# Designing a nanobody against a NIPSNAP domain-containing protein

The target is a NIPSNAP domain-containing protein from Pseudomonadota.

Target sequence: MIYELKKYTANPGKAEALKQRFQARTMPIFERLGIEVLHCWTEPGAPDAFYYLTRFPSAEARDAALQAFGADPEWKAAKAASETDGPLLAGQTTVALVPTEFSPHEKA

Starting nanobody, numbered sequentially along the chain: EVQLQASGGGLVQAGGSLRLSCAASRSIPGVLYTGWYRQAPGKQRELVASIFRSGYTYYPDSVKGRFAISRDNAENTVYLQMNSLKPEDTAVYYCNTSVRGRRDFWGQGTQVTVSS

A model of the two together, with the target as the first chain:
């Protein structure tokens, strides 16, 4: 099992559009594809930041699943439709994580 | 309470085949993916096949072209067809099912032994 913590930083004025797209389009498409979202968060004091945690059977299975997501026609259409006035993301960071033996839960 | 039953292990000659089964005691709503893992003595557990809700499958290079994962939703069962078996495939094989918002389900291991 591998976990992936992503932090998205929205472009100015795009933070709500980014969160709305994630809830309304990204999460249902992830569900259809079998991509597991464990949590989503915002950060107090950083209104442009958005975080979410995913889990995959392995790092290589993650790469395959995310490649399928990026090629998904429903996602491509949703991304294009939401970005007619420019991209929603200014940037993103990704941290790959593995559970410790002392993690209190099987899932984060 | 859902239980996963892994079965189909055994002793086989190199070049032979086995079919593993991972049967759920009832239908499981919200399945995201099912994976087969193996663990040899003194080694870390490794993924050898996965099938996502979409039907997309993944195999590591060590088994690609030899192993095939498939799903029968009517029987609540996921299969691992293992062909062209090698001594290095000798391990305990485990199935795992990931479910939205719930703990994973794990089957008990089934021993696969491949003799030269």
């Amino acid at each position: 099992m591998i976990y992936e913590l992503k932090k998205y930083t929205a472009n100015p004025g795009k933070a709500e559009a980014l969160k709305q797209r994630f809830q309304a389009r990204t999460m249902p498409i992830f569900e259809r594809l079998g991509i597991e979202v464990l949590h989503c968060w915002t950060e107090p004091g950083a209104p442009d930041a958005f975080y979410y945690l995913t889990r995959f059977p392995s790092a290589e299975a993650r790469d395959a699943a995310l490649q399928a997501f990026g090629a998904d026609p429903e996602w491509k259409a949703a991304k294009a439709a939401s970005e007619t006035d420019g991209p929603l993301l200014a940037g993103q960071t990704t941290v790959a994580l593995v559970p410790t033996e002392f993690s209190p839960h099987e899932k984060a | 309470e859902v239980q996963l039953q892994a079965s189909g292990g055994g002793l086989v000659q190199a070049g032979g085949s086995l079919r593993l089964s991972c049967a759920a005691s009832r239908s499981i709503p919200g399945v995201l993916y099912t994976g087969w893992y193996r663990q040899a003595p003194g080694k870390q557990r490794e993924l050898v096949a996965s099938i996502f809700r979409s039907g997309y499958t993944y195999y590591p290079d060590s088994v690609k072209g030899r192993f095939a994962i498939s799903r029968d939703n009517a029987e609540n069962t996921v299969y691992l067809q293992m062909n062209s078996l090698k001594p290095e495939d000798t391990a305990v094989y485990y199935c795992n099912t990931s479910v939205r918002g719930r703990r994973d389900f794990w089957g008990q291991g089934t021993q696969v032994t491949v003799s030269s």

Every structure and outcome here reflects how a computational model sees the interface, and none comes from an experiment.

## Variant 1

What happens when the starting nanobody takes p.Tyr33Leu/p.Arg53Gly/p.Ser54Thr, in its CDR1 and CDR2 loops?

Prediction: The variant is far less likely to bind, by the model, and has no reliable placement. In the starting design, Tyr33 hydrogen-bonds to target Glu36 and Arg55, Arg53 forms a salt bridge with target Glu31, and Ser54 touches target Leu33. Leucine and glycine cannot make those polar side-chain links, a plausible cause. The start remains the working design.

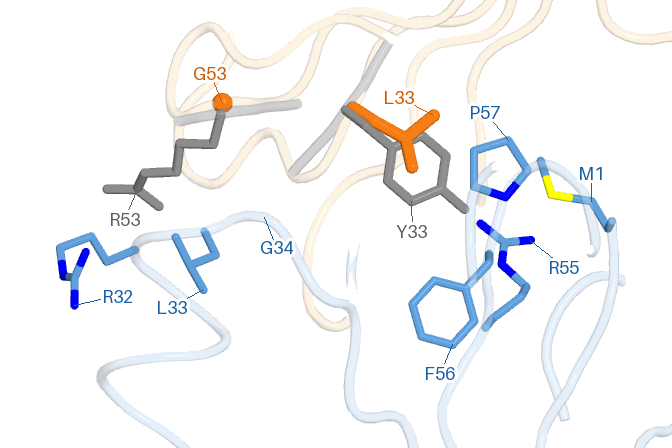
The swaps p.Tyr33Leu/p.Arg53Gly are overlaid on the earlier pose near target Leu33, Arg55 and Pro57, with old side chains gray, new ones orange and target residues blue. Dashes in these pictures mark polar contacts in a single prediction; the discussion ignores those that don't recur across predictions.

## Variant 2

How does p.Phe52Gln/p.Arg103Asn, in CDR2 and CDR3, compare?

Prediction: It underperforms badly in silico, with no dependable pose. The nanobody's Phe52 lies against target Pro57, Ala61 and Ala65, a nonpolar patch that probably suits a ring better than glutamine's amide. Arg103 only grazes target Glu106 and Lys107, so it seems the smaller loss.

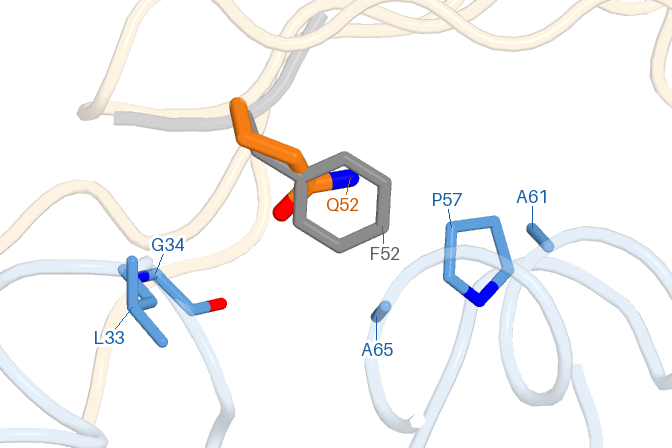
The swap p.Phe52Gln is overlaid on the earlier pose beside target Pro57, Ala61 and Ala65.

## Variant 3

What follows from p.Leu32Ile/p.Arg100Pro, in CDR1 and CDR3?

Prediction: Binding becomes much less likely, by the model, which cannot place the variant with confidence. The nanobody's Leu32 rests on target Gly34 and Glu36, and Arg100 pairs with target Glu31. Proline removes that charge and constrains the loop, while isoleucine branches closer to the backbone than leucine. Either could spoil the fit.

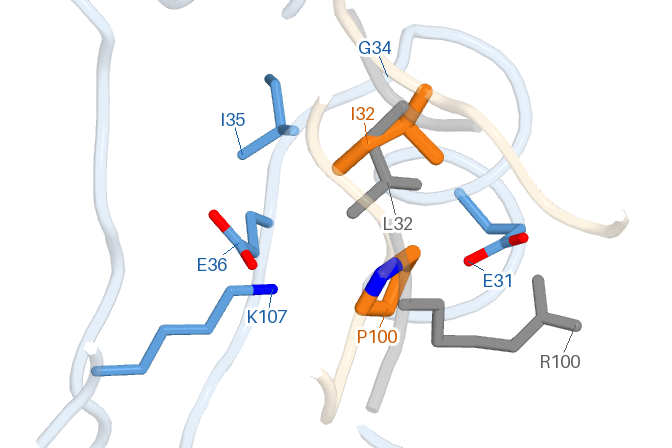
The swaps p.Leu32Ile/p.Arg100Pro are overlaid on the earlier pose near target Glu31, Gly34 and Glu36.

## Variant 4

Where does p.Ser54Ala/p.Arg103Ser, in CDR2 and CDR3, leave the design?

Prediction: This variant outperforms the start in silico and becomes the working design. Ala54 keeps serine's contact with target Leu33, and its methyl group may suit that nonpolar neighbor better. Ser103 merely brushes target Lys107. Nearby, the nanobody's Tyr56 gains contacts with target Leu33 and Ala65 and a hydrogen bond to the Leu33 backbone, although Tyr33 loses its bond to target Arg55. The benefit may come from CDR2 settling against the target.

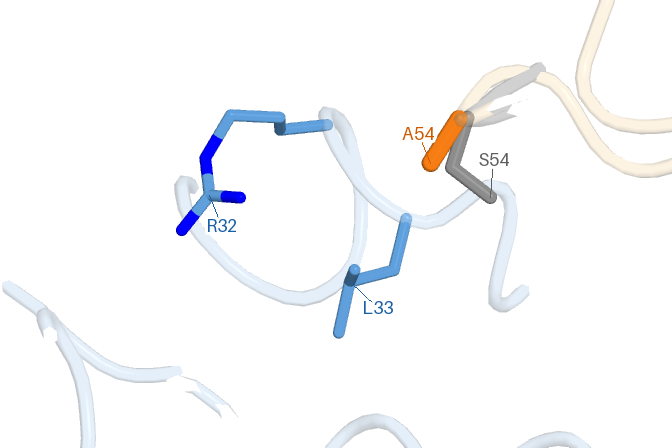
The swap p.Ser54Ala is shown beside target Arg32 and Leu33.

## Variant 5

How does the working design respond to p.Phe52Lys/p.Tyr56Pro/p.Arg102Asp?

Prediction: The variant falls far behind in silico and finds no convincing pose. Two CDR2 rings disappear: Phe52 from target Pro57 and Ala65, and Tyr56 from target Leu33, Ala65 and Ala68. Charged lysine and compact proline are probably poor covers for this surface. Arg102 bonds to target Lys107 through a backbone hydrogen bond, so aspartate's effect is harder to read.

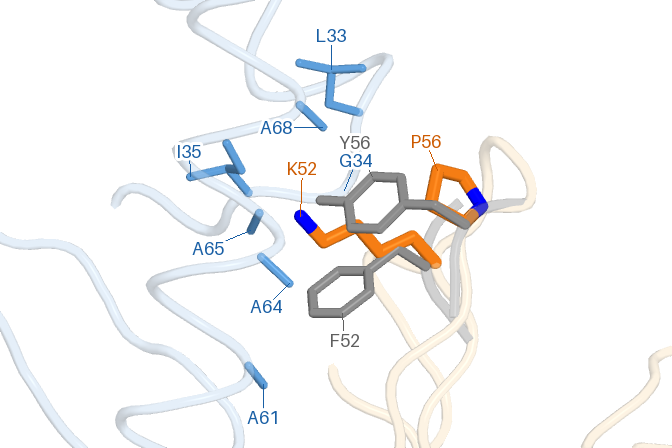
The swaps p.Phe52Lys/p.Tyr56Pro are overlaid on the earlier pose near target Leu33, Ala65 and Ala68.

## Variant 6

What does the model make of p.Phe52Ser/p.Arg102Gln/p.Asp104Leu?

Prediction: It rates binding as far less likely and leaves the placement uncertain. Serine is too small to replace the Phe52 ring, and leucine cannot reproduce the salt bridges from Asp104, in CDR3, to target Arg55 and Lys107. Both losses could matter, while Gln102 could in principle keep the backbone bond to that lysine.

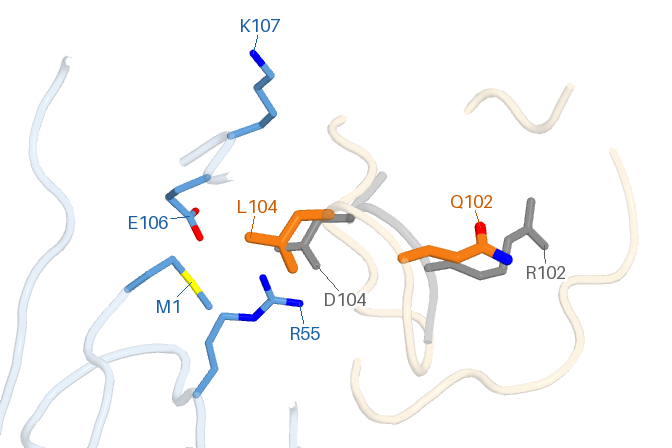
The swaps p.Arg102Gln/p.Asp104Leu are shown with target Arg55, Glu106 and Lys107.

## Variant 7

How does p.Arg53Ala/p.Arg102Glu/p.Ser103Gly fare?

Prediction: It underperforms by a wide margin in silico, without a trustworthy pose. Alanine gives up Arg53's salt bridge to target Glu31 and its reach to target Arg32. In CDR3, Glu102 reverses a charge beside target Lys107, and Gly103 may loosen the loop. The lost bridge is a reasonable suspect, but the effects cannot be separated.

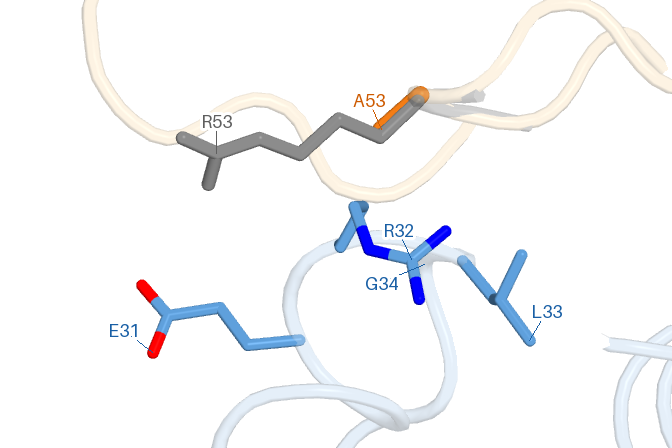
The swap p.Arg53Ala is shown with target Glu31, Arg32 and Leu33.

## Variant 8

What comes of p.Tyr58Phe/p.Ser98Asp/p.Arg100Lys, in CDR2 and CDR3?

Prediction: By the model, this variant is much less likely to bind. Lys100 preserves the salt bridge to target Glu31, and Phe58 still touches target Glu60 and Ala61 but loses Ala64. Where Ser98 hydrogen-bonds to target Glu36 and Arg55, Asp98 forms salt bridges with Arg55 and Lys107 but puts a negative charge beside Glu36. The nanobody's Tyr33 also loses its bond to Glu36, so this repulsion may outweigh the new bridges.

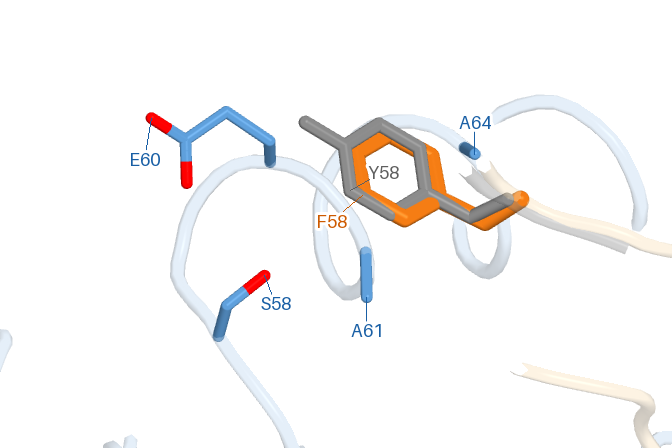
The swap p.Tyr58Phe is shown beside target Glu60, Ala61 and Ala64.

## Variant 9

What is the effect of p.Tyr56Phe/p.Tyr58His/p.Ser103Asp?

Prediction: The variant is more likely to bind, by the model, and takes over as the working design. The nanobody's Phe56 stays on target Ala65 and Ala68 but gives up tyrosine's contacts with target Leu33. Ala54 now makes a backbone-to-backbone hydrogen bond with that leucine, and Phe52 reaches target Gly34. His58 retains the contacts with target Glu60, Ala61 and Ala64.

A closer fit of CDR2 may explain the gain. It comes even though Asp103 sits near the like-charged target Glu106 and Arg53 keeps only its salt bridge to target Glu31.

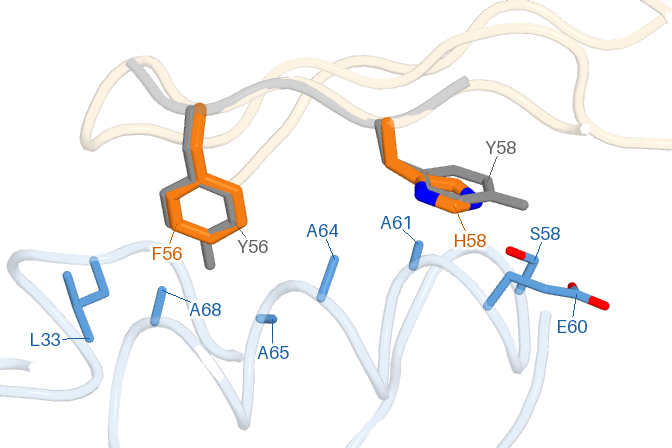
The swaps p.Tyr56Phe/p.Tyr58His are shown with target Leu33, Glu60, Ala61, Ala65 and Ala68.

## Variant 10

What happens with p.Asn96Ile/p.Ser98Ala, both in CDR3?

Prediction: The pair outperforms the working design in silico and is carried forward. Ile96, like asparagine, hardly touches target Met1, and Ala98 gives up serine's hydrogen bonds to target Glu36 and Arg55. These local contacts do not explain the gain. The nanobody may instead sit more snugly overall, since Tyr33 now meets target Phe56, and Tyr37 and Ser50 meet target Pro57.

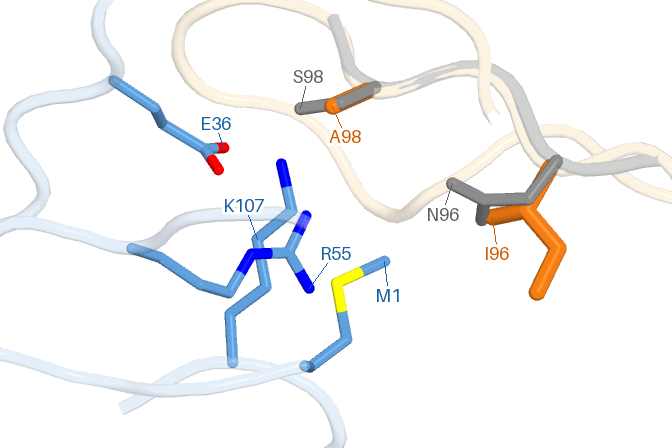
The swaps p.Asn96Ile/p.Ser98Ala are shown with target Met1, Glu36 and Arg55.

## Variant 11

How does p.Tyr33Ile/p.Asp104Gly compare with the working design?

Prediction: It underperforms severely in silico, and no reliable pose emerges. Isoleucine lacks Tyr33's hydroxyl for target Glu36 and its ring for target Phe56 and Pro57. Glycine removes Asp104's salt bridges to target Arg55 and Lys107. Two likely anchors thus go at once.

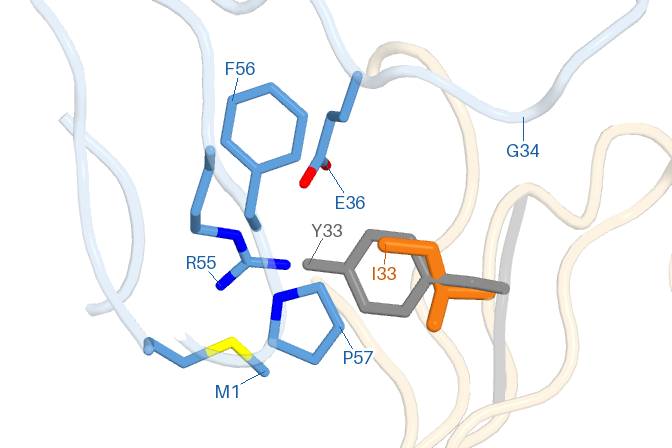
The swap p.Tyr33Ile is overlaid on the earlier pose near target Glu36, Phe56 and Pro57.

## Variant 12

What does p.Leu32Phe/p.Asp104Glu do?

Prediction: The model finds binding far less likely and settles on no clear placement. Phenylalanine may be too bulky for Leu32's spot on target Gly34 and Glu36. Glu104 keeps the charge that pairs with target Arg55 and Lys107, but its extra length could misplace that charge, with target Glu36 and Glu106 close by.

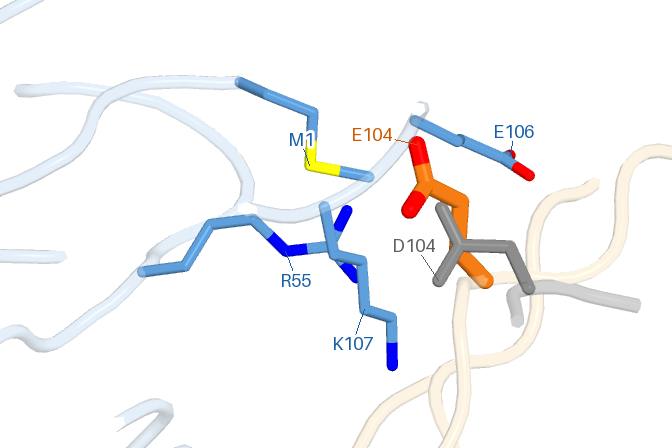
The swap p.Asp104Glu is overlaid on the earlier pose near target Arg55, Glu106 and Lys107.

## Variant 13

Where does p.Tyr33Ile/p.Ile96Pro land?

Prediction: It lands far below the working design in silico, with its pose in doubt. Tyr33's hydrogen bond to target Glu36 is again impossible, this time with Asp104 intact. Ile96 has only a glancing contact with target Met1, but proline could distort the base of CDR3, so the tyrosine cannot take all the blame.

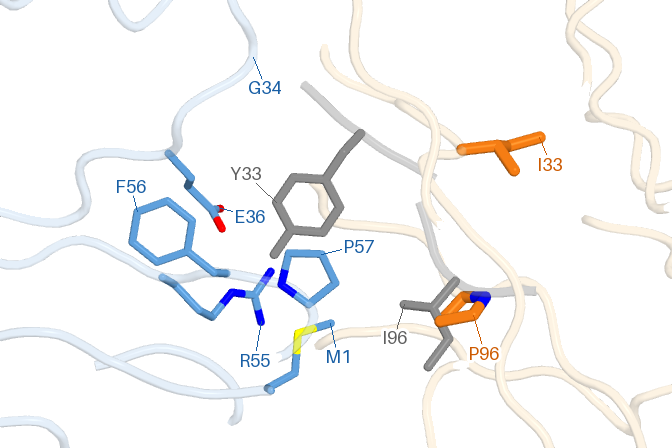
The swaps p.Tyr33Ile/p.Ile96Pro are overlaid on the earlier pose with target Met1, Glu36 and Pro57.

## Variant 14

What follows from p.Phe52Tyr/p.Arg53Tyr, side by side in CDR2?

Prediction: Binding is much less likely, by the model. Tyr52 keeps target Gly34, Pro57 and Ala65 but loses Ala61. Tyr53 trades the salt bridge with target Glu31 for faint contact with target Arg32 and Leu33. The nanobody's Ala54 also loses its backbone bond, and Tyr33 its contacts with target Glu36 and Phe56, suggesting that the disturbance spreads beyond the swaps.

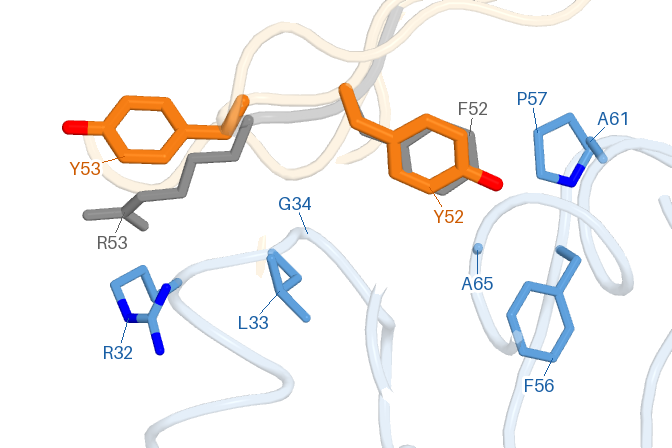
The swaps p.Phe52Tyr/p.Arg53Tyr are shown with target Arg32, Leu33, Pro57 and Ala65.

## Variant 15

How does the design take p.Leu32Ala/p.Ser50Arg, in CDR1 and CDR2?

Prediction: The variant heavily underperforms in silico and cannot be placed with confidence. Alanine probably leaves a gap where Leu32 meets target Gly34 and Glu36. Arginine brings a long, charged side chain to where little Ser50 touches target Pro57, and may crowd it.

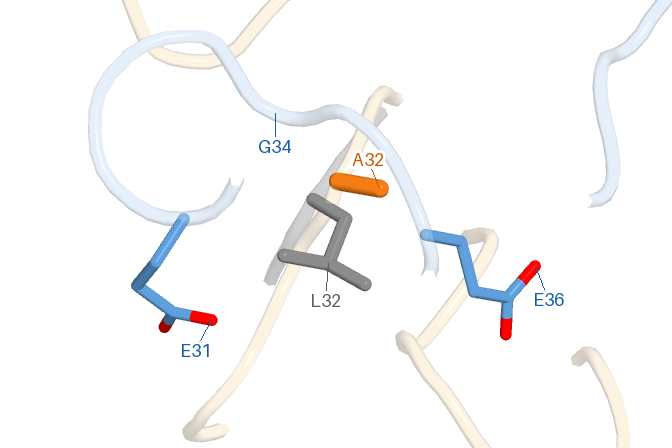
The swap p.Leu32Ala is overlaid on the earlier pose near target Gly34 and Glu36.

## Variant 16

What results from p.Ala98Ser/p.Asp104Ser, both in CDR3?

Prediction: This variant is less likely to bind, by the model. Ser98 regains a hydrogen bond to target Glu36, while Ser104 exchanges the salt bridges to target Arg55 and Lys107 for a backbone hydrogen bond with target Glu106. The nanobody's Val99 and Arg102 both lose their backbone bonds to Lys107. Since earlier working designs have those bonds with Ser98 present, losing Asp104 is the likelier cause.

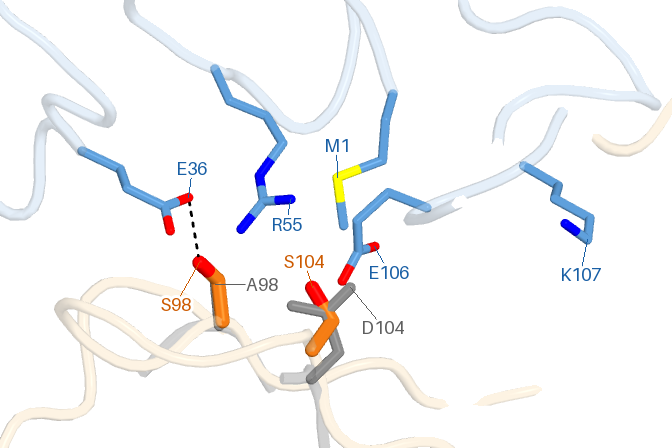
The swaps p.Ala98Ser/p.Asp104Ser are shown with target Glu36, Arg55, Glu106 and Lys107.

## Variant 17

How does p.Tyr33Leu/p.Phe56Tyr fare?

Prediction: In silico it underperforms greatly. The nanobody's Leu33 keeps target Pro57 but loses target Glu36 and Phe56, and framework Tyr37 slips off Pro57. The nanobody's Phe56 covers target Leu33, Ala65 and Ala68 in the working design, whereas Tyr56 touches only Ala68. Earlier working designs accommodate Tyr56, so suspicion falls mainly on the loss of Tyr33.

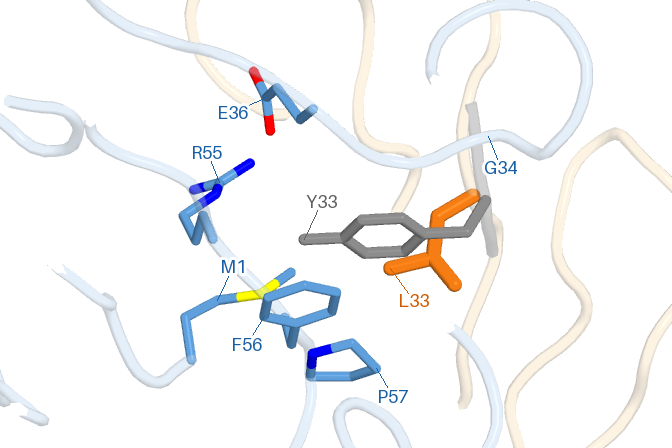
The swap p.Tyr33Leu is shown with target Glu36, Phe56 and Pro57.

## What the target wants from a binder

The best design is variant 10, which carries p.Ser54Ala/p.Tyr56Phe/p.Tyr58His/p.Asn96Ile/p.Ser98Ala/p.Arg103Asp. It far outperforms the start in silico, and its interface is predicted with confidence.

Final sequence: EVQLQASGGGLVQAGGSLRLSCAASRSIPGVLYTGWYRQAPGKQRELVASIFRAGFTHYPDSVKGRFAISRDNAENTVYLQMNSLKPEDTAVYYCITAVRGRDDFWGQGTQVTVSS

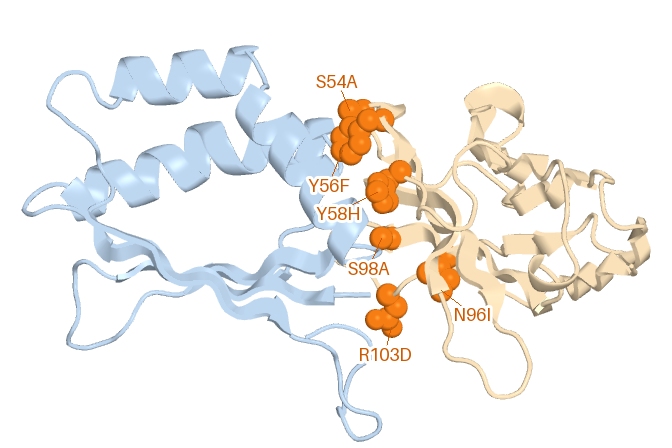
The whole final complex shows the target in pale blue and the nanobody in pale orange, with side chains that differ from the start as orange spheres.

No swap is tested alone, so these preferences are inferred from combinations. The predictions favor nonpolar rings at nanobody positions 52 and 56, covering target Leu33, Gly34, Pro57 and the helical Ala61, Ala65 and Ala68. Small Ala54 fits against target Leu33, with His58 farther along at target Glu60 and Ala64. In CDR1, they favor Leu32 on target Gly34 and Glu36, and Tyr33, whose hydroxyl reaches Glu36 while its ring joins Tyr37, Leu47 and Ser50 around target Pro57.

Among charges, the predictions favor Arg53 and Arg100 facing target Glu31, and Asp104 pairing with target Arg55 and Lys107, where it may steady the backbone bonds from Val99 and Arg102. Position 103 appears more tolerant, and nonpolar Ile96 and Ala98 do well together.

The predictions argue against aliphatic replacements for Tyr33, polar or charged ones for Phe52, reshaping Leu32, and giving up Arg53 or Asp104. They also disfavor the variants with proline in these loops, arginine at position 50, or aspartate at position 98 beside target Glu36.